An arginine on an exposed β-strand marked the middle of the site, offering its backbone for hydrogen bonding and its long side chain for packing. It belonged to the target, an endonuclease domain-containing protein from Pseudomonadota, and the binder was a 126-residue nanobody. All structures and changes in binding described here were computed, and none was measured at the bench.

Target sequence: MRRNMTDAEALMWQLLRNRRLASAKFRRQHPVGRYILDFYCDDKRLAVELDGGQHGEALVYDQTRDAWLENRGIRVLRFWNNEVLSETEAVLEVIYSALV

Starting nanobody: EVQLVESGGGLVQPGGSLRLSCAASGRISSFLSMAWYRQAPGKGRELVAGILIGGRTKYADSVKGRFTISRDNAKNTLYLQMNSLRPEDTAVYYCAANTGTGYSGVWPNEGEMDYWGQGTLVTVSS

Backbone model:
């Protein structure tokens, strides 16, 4: 059983599940190597990651993790939780554009 | 690595028009967003206009209705059409891009943009 999701994670899953966006199959909490991806579409090798910070804060990337994923051909799109909640349609347009 | 090169700046009278161009070395159709920023003397750099990969645009209140951001994916070029120019539009204008190598997001702040051009000077004066 997966951990309880944040409000942003729950909304994102409702928007992505059941091939709702561009007919893409996303999985939650998908393990790859030593990492766990928030949402992952294997057919497009696209991960969607949510971060609990917000605009205006210093964003610290795990460069080792991102490089490892990129080397395996996995593209990572990263959004703040508040963007998912307040700019939902724009977030979906960015994800959609990466799927097609 | 992406290179951005701005052009089209210059001296123009109030009420005049200019069109800025930003040529990119990468395929801009895959960039998550692009934007124009400007920096007036003695001030911080501020967003002028932005465009997302899907075409959605955003403008600073001070330029809304006068400036239009657009892009031509075939020419790999971002544009800023500036009409009804005012002295307060005097600034160095910068092209910026978010290609998704770090923070992806929507409407990135200045510190969230991956690549920057060198800037092109626009002077609006009589």
């Amino acid at each position: 059983m997966r951990r309880n999701m944040t409000d942003a994670e729950a909304l994102m899953w409702q928007l992505l599940r059941n091939r709702r966006l561009a007919s893409a199959k996303f999985r939650r909490q998908h393990p790859v190597g030593r990492y766990i991806l928030d949402f992952y579409c294997d057919d497009k090798r696209l991960a969607v990651e949510l971060d609990g910070g917000q605009h205006g804060e210093a964003l610290v990337y795990d460069q080792t993790r991102d490089a490892w994923l990129e080397n395996r051909g996995i593209r990572v799109l990263r959004f703040w939780n508040n963007e998912v909640l307040s700019e939902t349609e724009a977030v979906l347009e960015v994800i959609y554009s990466a799927l097609v | 690595e992406v290179q951005l090169v701005e052009s089209g700046g210059g001296l123009v009278q109030p009420g005049g028009s200019l069109r800025l161009s930003c040529a990119a070395s990468g395929r801009i159709s895959s960039f998550l967003s692009m934007a124009w920023y400007r920096q007036a003397p003695g001030k911080g750099r501020e967003l002028v206009a932005g465009i997302l990969i899907g075409g959605r645009t955003k403008y600073a209140d001070s330029v809304k209705g006068r400036f239009t951001i657009s892009r031509d994916n075939a020419k790999n070029t971002l544009y800023l059409q500036m009409n009804s120019l005012r002295p307060e539009d005097t600034a160095v204008y910068y092209c910026a891009a978010n290609t998704g190598t770090g923070y992806s997001g929507v409407w990135p702040n200045e510190g969230e943009m991956d690549y920057w051009g060198q800037g092109t000077l626009v002077t609006v004066s009589s």

Residues are numbered sequentially along each chain, not by an antibody scheme. In the starting model, CDR3 met the target's Arg78 and its surroundings, while CDR2 lay against the target helix bearing Ala90, Glu93 and Ser97. Each mutant was compared with the reference, the best design up to that point.

## Trp107 in CDR3

With Trp107→Asn, the binder was predicted to bind about equally well. The tryptophan had only grazed the target's His55, and the asparagine stayed loosely beside Glu83 and Glu87. The binder's Tyr103 gained contacts with the target's Asp51 and Arg78, but Gly105 lost its backbone hydrogen bond to that arginine, perhaps an even trade. The mutation was not kept.

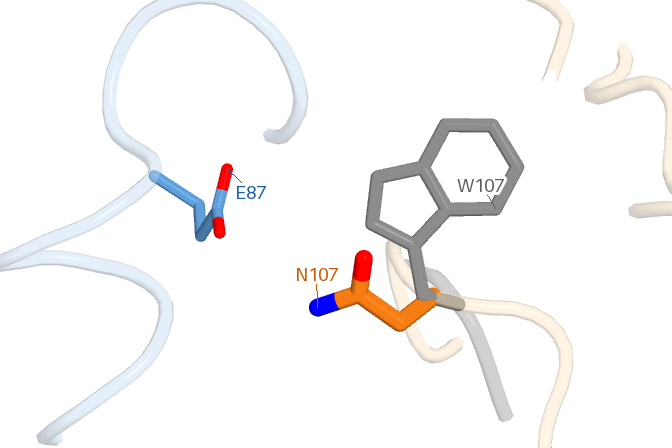
Trp107→Asn, with the old side chain in gray, the new one in orange and the target's Glu87 in blue. Here and below, any dashes link polar atoms that lie close in one sampled model; the text goes by what most predictions agree on, which may be fewer bonds.

## Thr101 in CDR3

Thr101→Arg was binding-neutral in the model. The threonine had no steady partner, and the arginine merely brushed the target's Glu70 without forming a salt bridge. The starting design remained the reference.

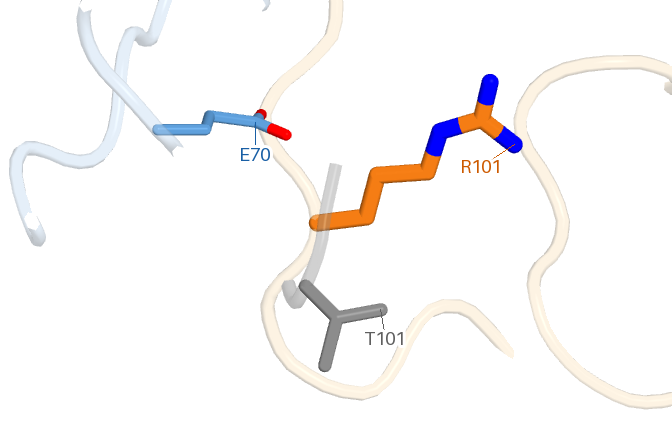
Thr101→Arg and the target's Glu70, with the old binder laid onto the new pose.

## Ile53 in CDR2

Carrying Ile53→Val, the binder was expected to bind as before. Valine, shorter by a carbon, still rested against the target's Ser97. The binder's Arg56 gained a salt bridge to the target's Glu89 to no evident benefit, and isoleucine stayed.

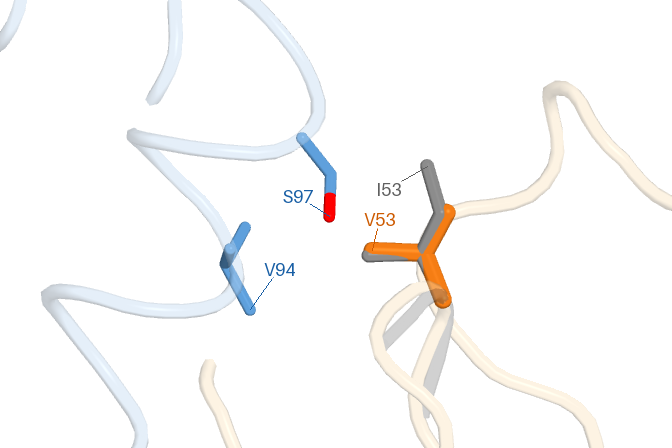
Ile53→Val with the target's Val94 and Ser97.

## Leu32, Gly102 and Tyr103

Predicted binding for Leu32→Val/Gly102→Ile/Tyr103→Leu was weaker than for the reference. Leu32 had lightly touched the target's Arg75, Leu77 and Val94, while Gly102 lay near Tyr61, to which Tyr103 made a backbone hydrogen bond. The mutant could not be placed reliably on the target, so the cause remained unclear.

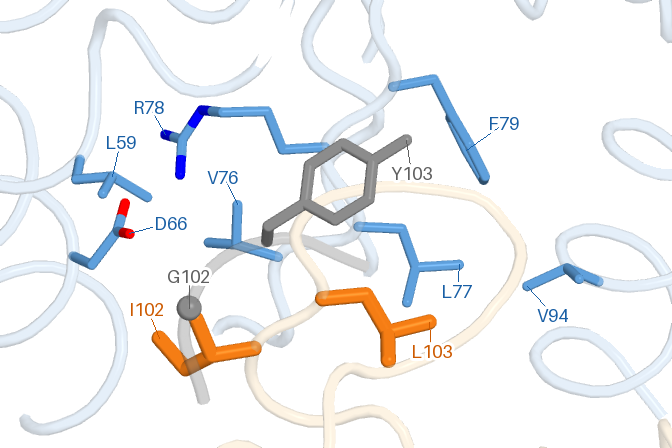
Tyr103→Leu and Gly102→Ile, with target residues including Leu59, Leu77 and Arg78.

## Ser104 in CDR3

The Ser104→Tyr mutant was expected to bind about as tightly as the reference. Serine had packed against the target's Arg78, whereas tyrosine only skimmed Arg78, Phe79, Trp80 and Glu83. The binder's Tyr103 now leaned on the arginine, possibly offsetting the loss of Gly105's backbone hydrogen bond to it. Serine was retained.

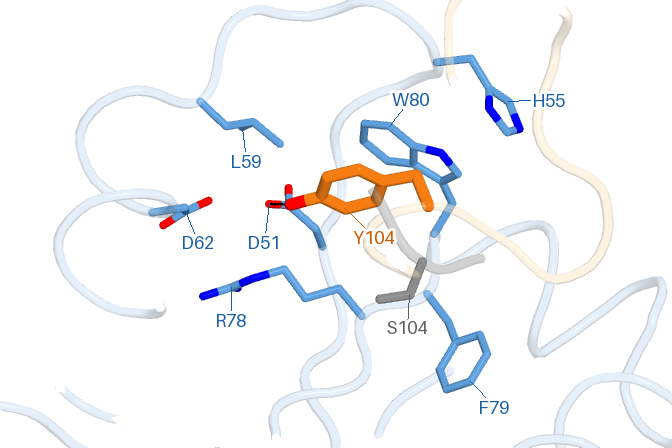
Ser104→Tyr with target residues including Arg78, Phe79 and Trp80, the old binder laid onto the new pose.

## Arg56 in CDR2

With Arg56→Ser, the binder was predicted to bind better. Arginine had lain against the target's Ala90 and formed a salt bridge with Glu93. Serine instead hydrogen-bonded to Glu93 through both backbone and side chain. The binder's Gly54 added a backbone hydrogen bond to the same glutamate, and Leu52 settled against Ala90 and Glu93.

An exposed salt bridge is often worth little, because water competes for both charges. The smaller residue probably let the loop close around the carboxylate. This mutant became the reference.

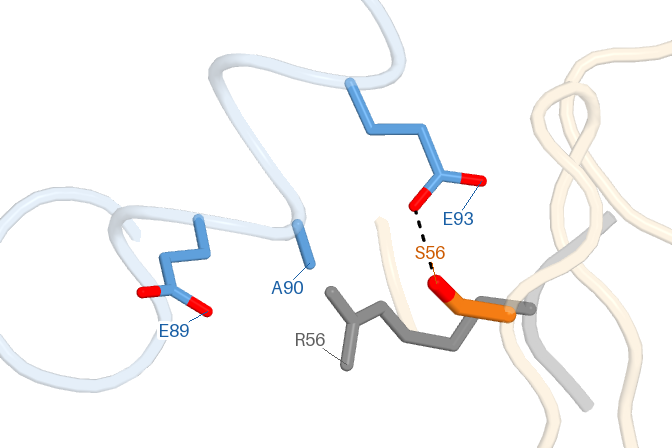
Arg56→Ser with the target's Glu89, Ala90 and Glu93.

## Ile53 alongside Ser56

On the new reference, Ile53→Val was neutral for computed binding. Both side chains packed against the target's Val94 and Ser97, so the extra carbon apparently contributed little. The reference did not change.

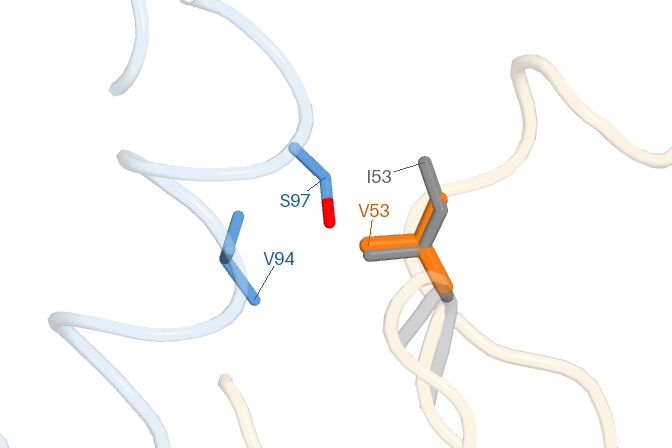
Ile53→Val beside Val94 and Ser97 of the target.

## Leu52, Ile53 and Tyr103

Carrying Leu52→Asn/Ile53→Trp/Tyr103→Phe, the binder was predicted to bind far less readily. Leu52 and Ile53 had covered the target helix at Ala90, Glu93, Val94 and Ser97, while Tyr103 just reached Arg78. No trustworthy pose emerged. A polar amide and a bulky indole may have suited the helix poorly, but none of the mutations was tested alone.

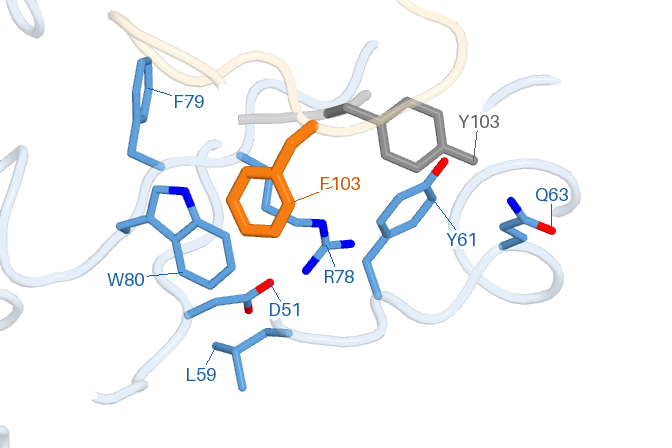
Tyr103→Phe with target residues including Asp51, Tyr61 and Arg78.

## Ile53, Trp107 and Pro108

Modelled binding for Ile53→Val/Trp107→Asn/Pro108→Phe was far stronger than for the reference. Val53 kept the packing against the target's Val94 and Ser97. Asn107 exchanged the tryptophan's packing against Glu87 for glancing contact with Glu83 and Glu87, and position 108 had no steady partner before or after. The gains appeared at the binder's Tyr103, which hydrogen-bonded to the target's Asp51 and packed against Asp51 and Tyr61.

Replacing a proline frees the backbone, so CDR3 may have relaxed into a better fit. However, Pro108→Phe was never tried alone, and the other two had been neutral singly, so the credit belonged to the combination. All three were carried forward.

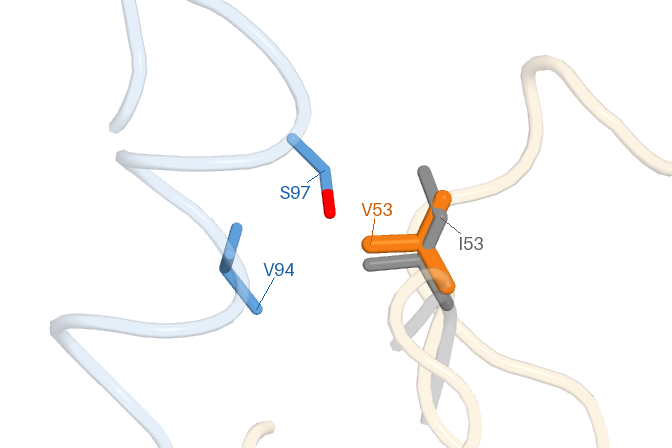
Ile53→Val shown with the target's Val94 and Ser97.

## Gly54, Ser104 and Gly105

The Gly54→Phe/Ser104→Phe/Gly105→Arg mutant was expected to bind far more weakly than the reference. Gly54 had hydrogen-bonded to the target's Glu93, Ser104 had paired with the Arg78 backbone and packed against Phe79, and Gly105 had lain near Glu83. Large side chains may have crowded these close approaches, though there was no dependable pose to check.

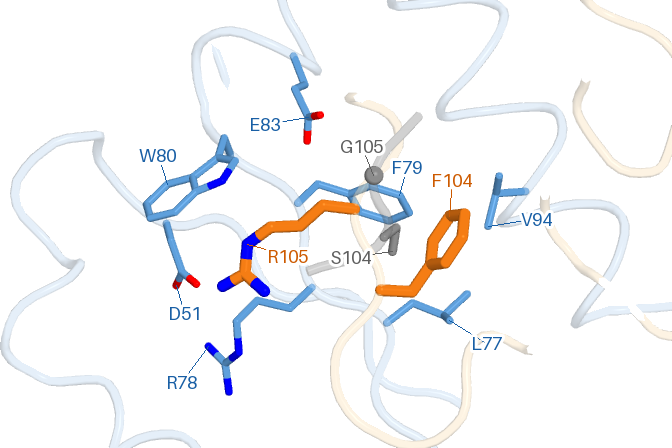
Ser104→Phe and Gly105→Arg, with target residues including Arg78, Phe79 and Glu83.

## Leu52 in CDR2

With Leu52→Tyr, the binder was predicted to bind equally well. The ring kept the packing against the target's Ala90 but not Glu93. Elsewhere the binder gained a salt bridge from Lys58 to Glu87, packing from Tyr103 to Leu59 and a backbone hydrogen bond from Asn107 to Glu83. These brought no net advantage, and leucine stayed.

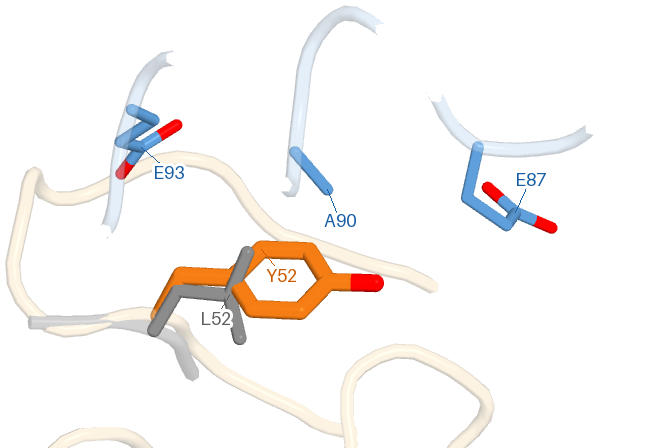
Leu52→Tyr with the target's Glu87, Ala90 and Glu93.

## The Ser104 hydroxyl

Ser104→Ala was binding-neutral in the prediction. Alanine gave up the hydroxyl's hydrogen bond to the backbone of the target's Arg78, but kept the main-chain pairing and the packing against Phe79. The hydroxyl therefore seemed dispensable, although the reference retained it.

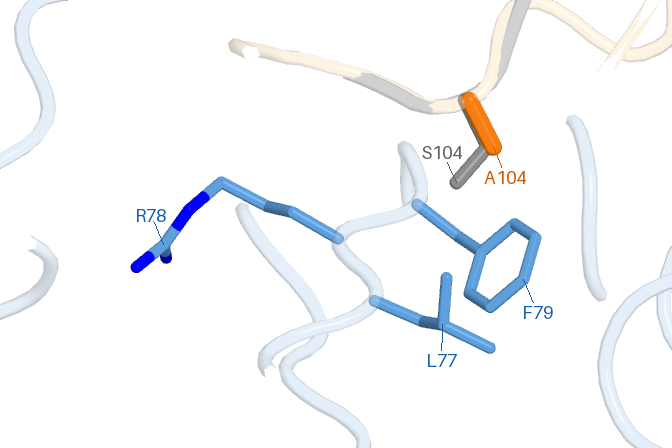
Ser104→Ala with the target's Leu77, Arg78 and Phe79.

## Val53, Ser104 and Glu112

Carrying Val53→Tyr/Ser104→Phe/Glu112→Asp, the binder was expected to bind far less readily. Tyr53 held on to the target's Ser97 but lost Val94, which Phe104 now reached while still pairing with Arg78. The shorter Asp112 no longer sat close to the like-charged Glu83, but it also lost the glutamate's hydrogen bond to Trp80.

New contacts from the binder's Leu32, Leu52 and Thr99 did not compensate. The lost bond or aromatic crowding at the helix could have been responsible.

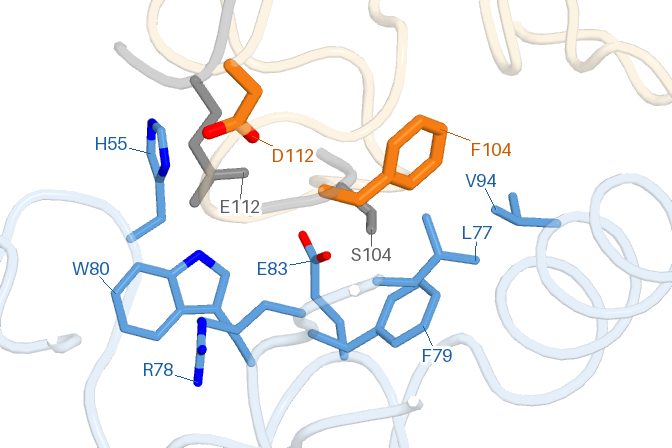
Ser104→Phe and Glu112→Asp, with target residues including His55, Phe79, Trp80 and Val94.

## Leu52, Tyr103 and Ser104

Computed binding for Leu52→His/Tyr103→Ala/Ser104→Ala was far weaker than for the reference. Ala103 still touched the target's Trp80 but lost Asp51, Tyr61 and Arg78. His52 kept only Ala90, and the backbone hydrogen bonds from the binder's Gly54 and Gly55 to Glu93 disappeared. Since Ser104→Ala alone had been neutral, suspicion fell on the other two mutations.

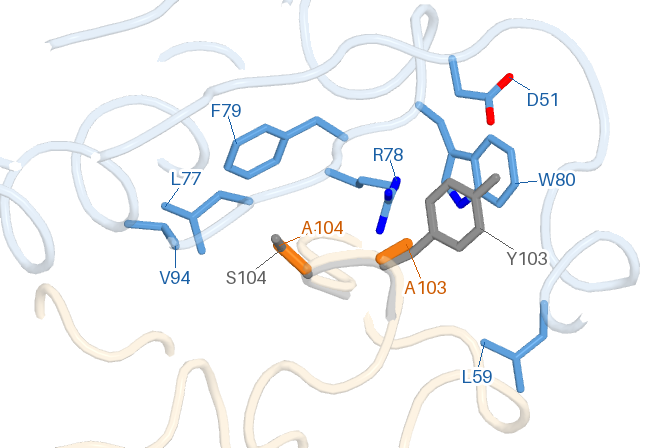
Tyr103→Ala and Ser104→Ala, with target residues including Asp51, Arg78 and Trp80.

## Gly54, Gly100 and Gly105

The Gly54→Tyr/Gly100→Ile/Gly105→Arg mutant was expected to bind far more weakly than the reference. Gly54 had bonded to the target's Glu93, while Gly100 and Gly105 had only brushed Val76 and Glu83. The mutant found no convincing pose. Glycine permits turns that other residues strain to make, so the loops may have lost their shape.

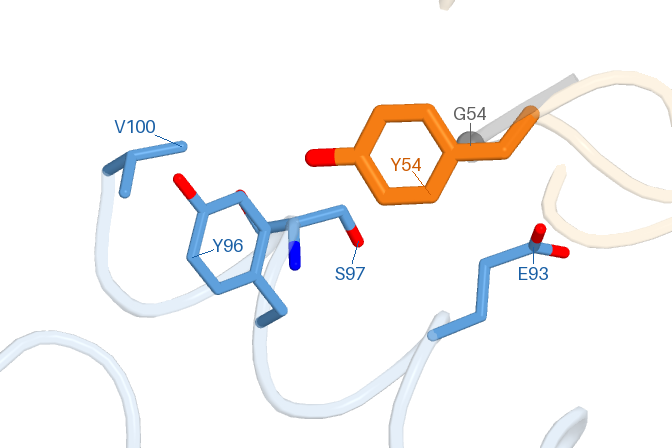
Gly54→Tyr with the target's Glu93, Tyr96, Ser97 and Val100.

## Gly55, Thr101 and Tyr103

With Gly55→Lys/Thr101→Val/Tyr103→Ile, the binder was predicted to bind far worse. Lys55 preserved the backbone hydrogen bond to the target's Glu93, but Val101 lost the one to Tyr61. Ile103 packed against Leu59, Tyr61 and Arg78 while giving up Asp51 and Trp80, and the binder's Leu32 came away from Val94. An aliphatic side chain may have been a poor substitute for tyrosine's ring and hydroxyl, though its effect was not isolated.

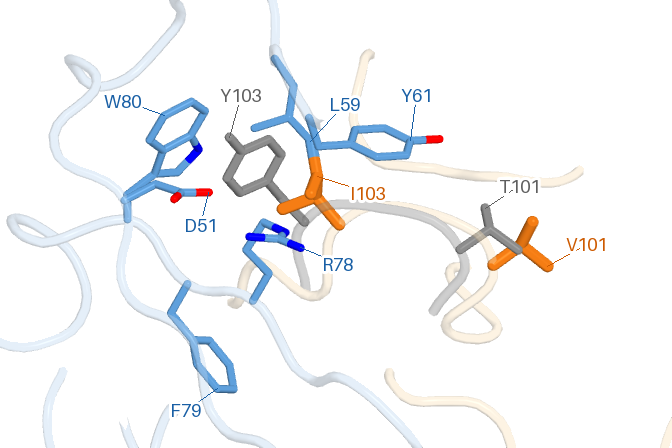
Tyr103→Ile and Thr101→Val, with target residues including Asp51, Leu59 and Tyr61.

## Gly105 in CDR3

Gly105→Asn left predicted binding about level. Asparagine stayed in light contact with the target's Glu83 and also grazed His55, while the binder's Val106 and Glu112 gained packing against Glu87 and Trp80, respectively. There was apparently room for a modest polar side chain, but the mutation was not adopted.

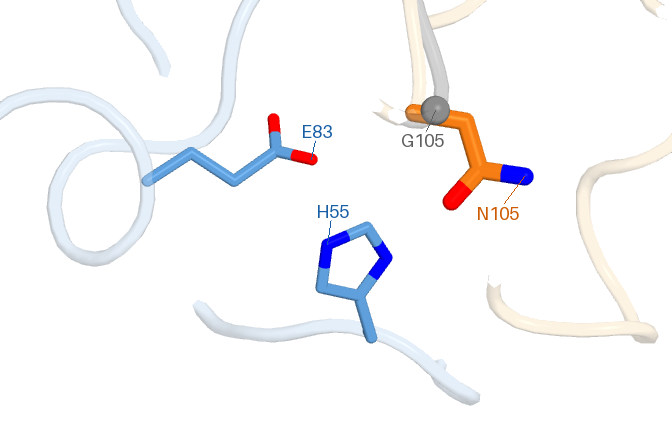
Gly105→Asn with the target's His55 and Glu83.

## The final design and the target's preferences

The best design was Ile53→Val/Arg56→Ser/Trp107→Asn/Pro108→Phe. It had a confidently modelled interface and was predicted to bind far better than the starting nanobody.

Final sequence: EVQLVESGGGLVQPGGSLRLSCAASGRISSFLSMAWYRQAPGKGRELVAGILVGGSTKYADSVKGRFTISRDNAKNTLYLQMNSLRPEDTAVYYCAANTGTGYSGVNFNEGEMDYWGQGTLVTVSS

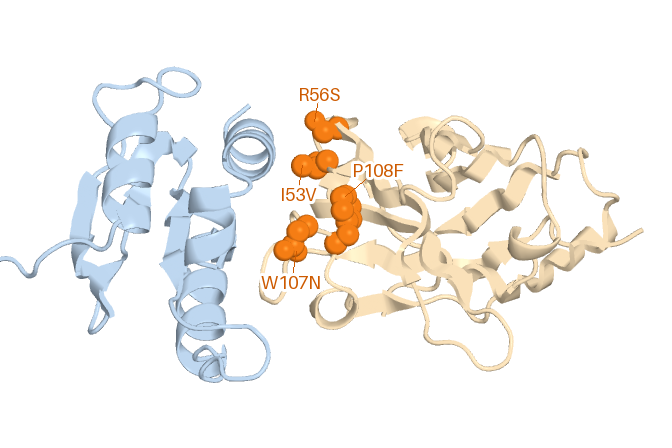
The final complex, with the target in pale blue, the binder in pale orange and the side chains that differ from the start as orange spheres.

Against the target helix, the predictions favored a compact CDR2, with Gly54, Gly55 and Ser56 hydrogen-bonding to the target's Glu93. Serine at 56 served better than a salt-bridging arginine. Medium-sized hydrophobic side chains at binder positions 32, 52 and 53 covered the target's Leu77, Ala90 and Val94, with valine or isoleucine acceptable at 53 and tyrosine tolerated at 52.

In CDR3, they favored tyrosine at 103, bonded to the target's Asp51 and packed among Tyr61, Arg78 and Trp80, followed by serine or alanine at 104 to pair with the Arg78 backbone. The binder's Val106, never varied, sat against Phe79, Glu83, Ala90 and Val91, while Thr101 and Glu112 hydrogen-bonded to Tyr61 and Trp80.

The predictions disfavored combinations that put aromatic bulk at binder positions 53 or 54, replaced several loop glycines with large residues, or removed Tyr103, although none of these effects was traced to a single mutation. Extra peripheral contacts did little, and the favored binder instead brought its backbone close to the target's Glu93 and Arg78 with the tyrosine well seated.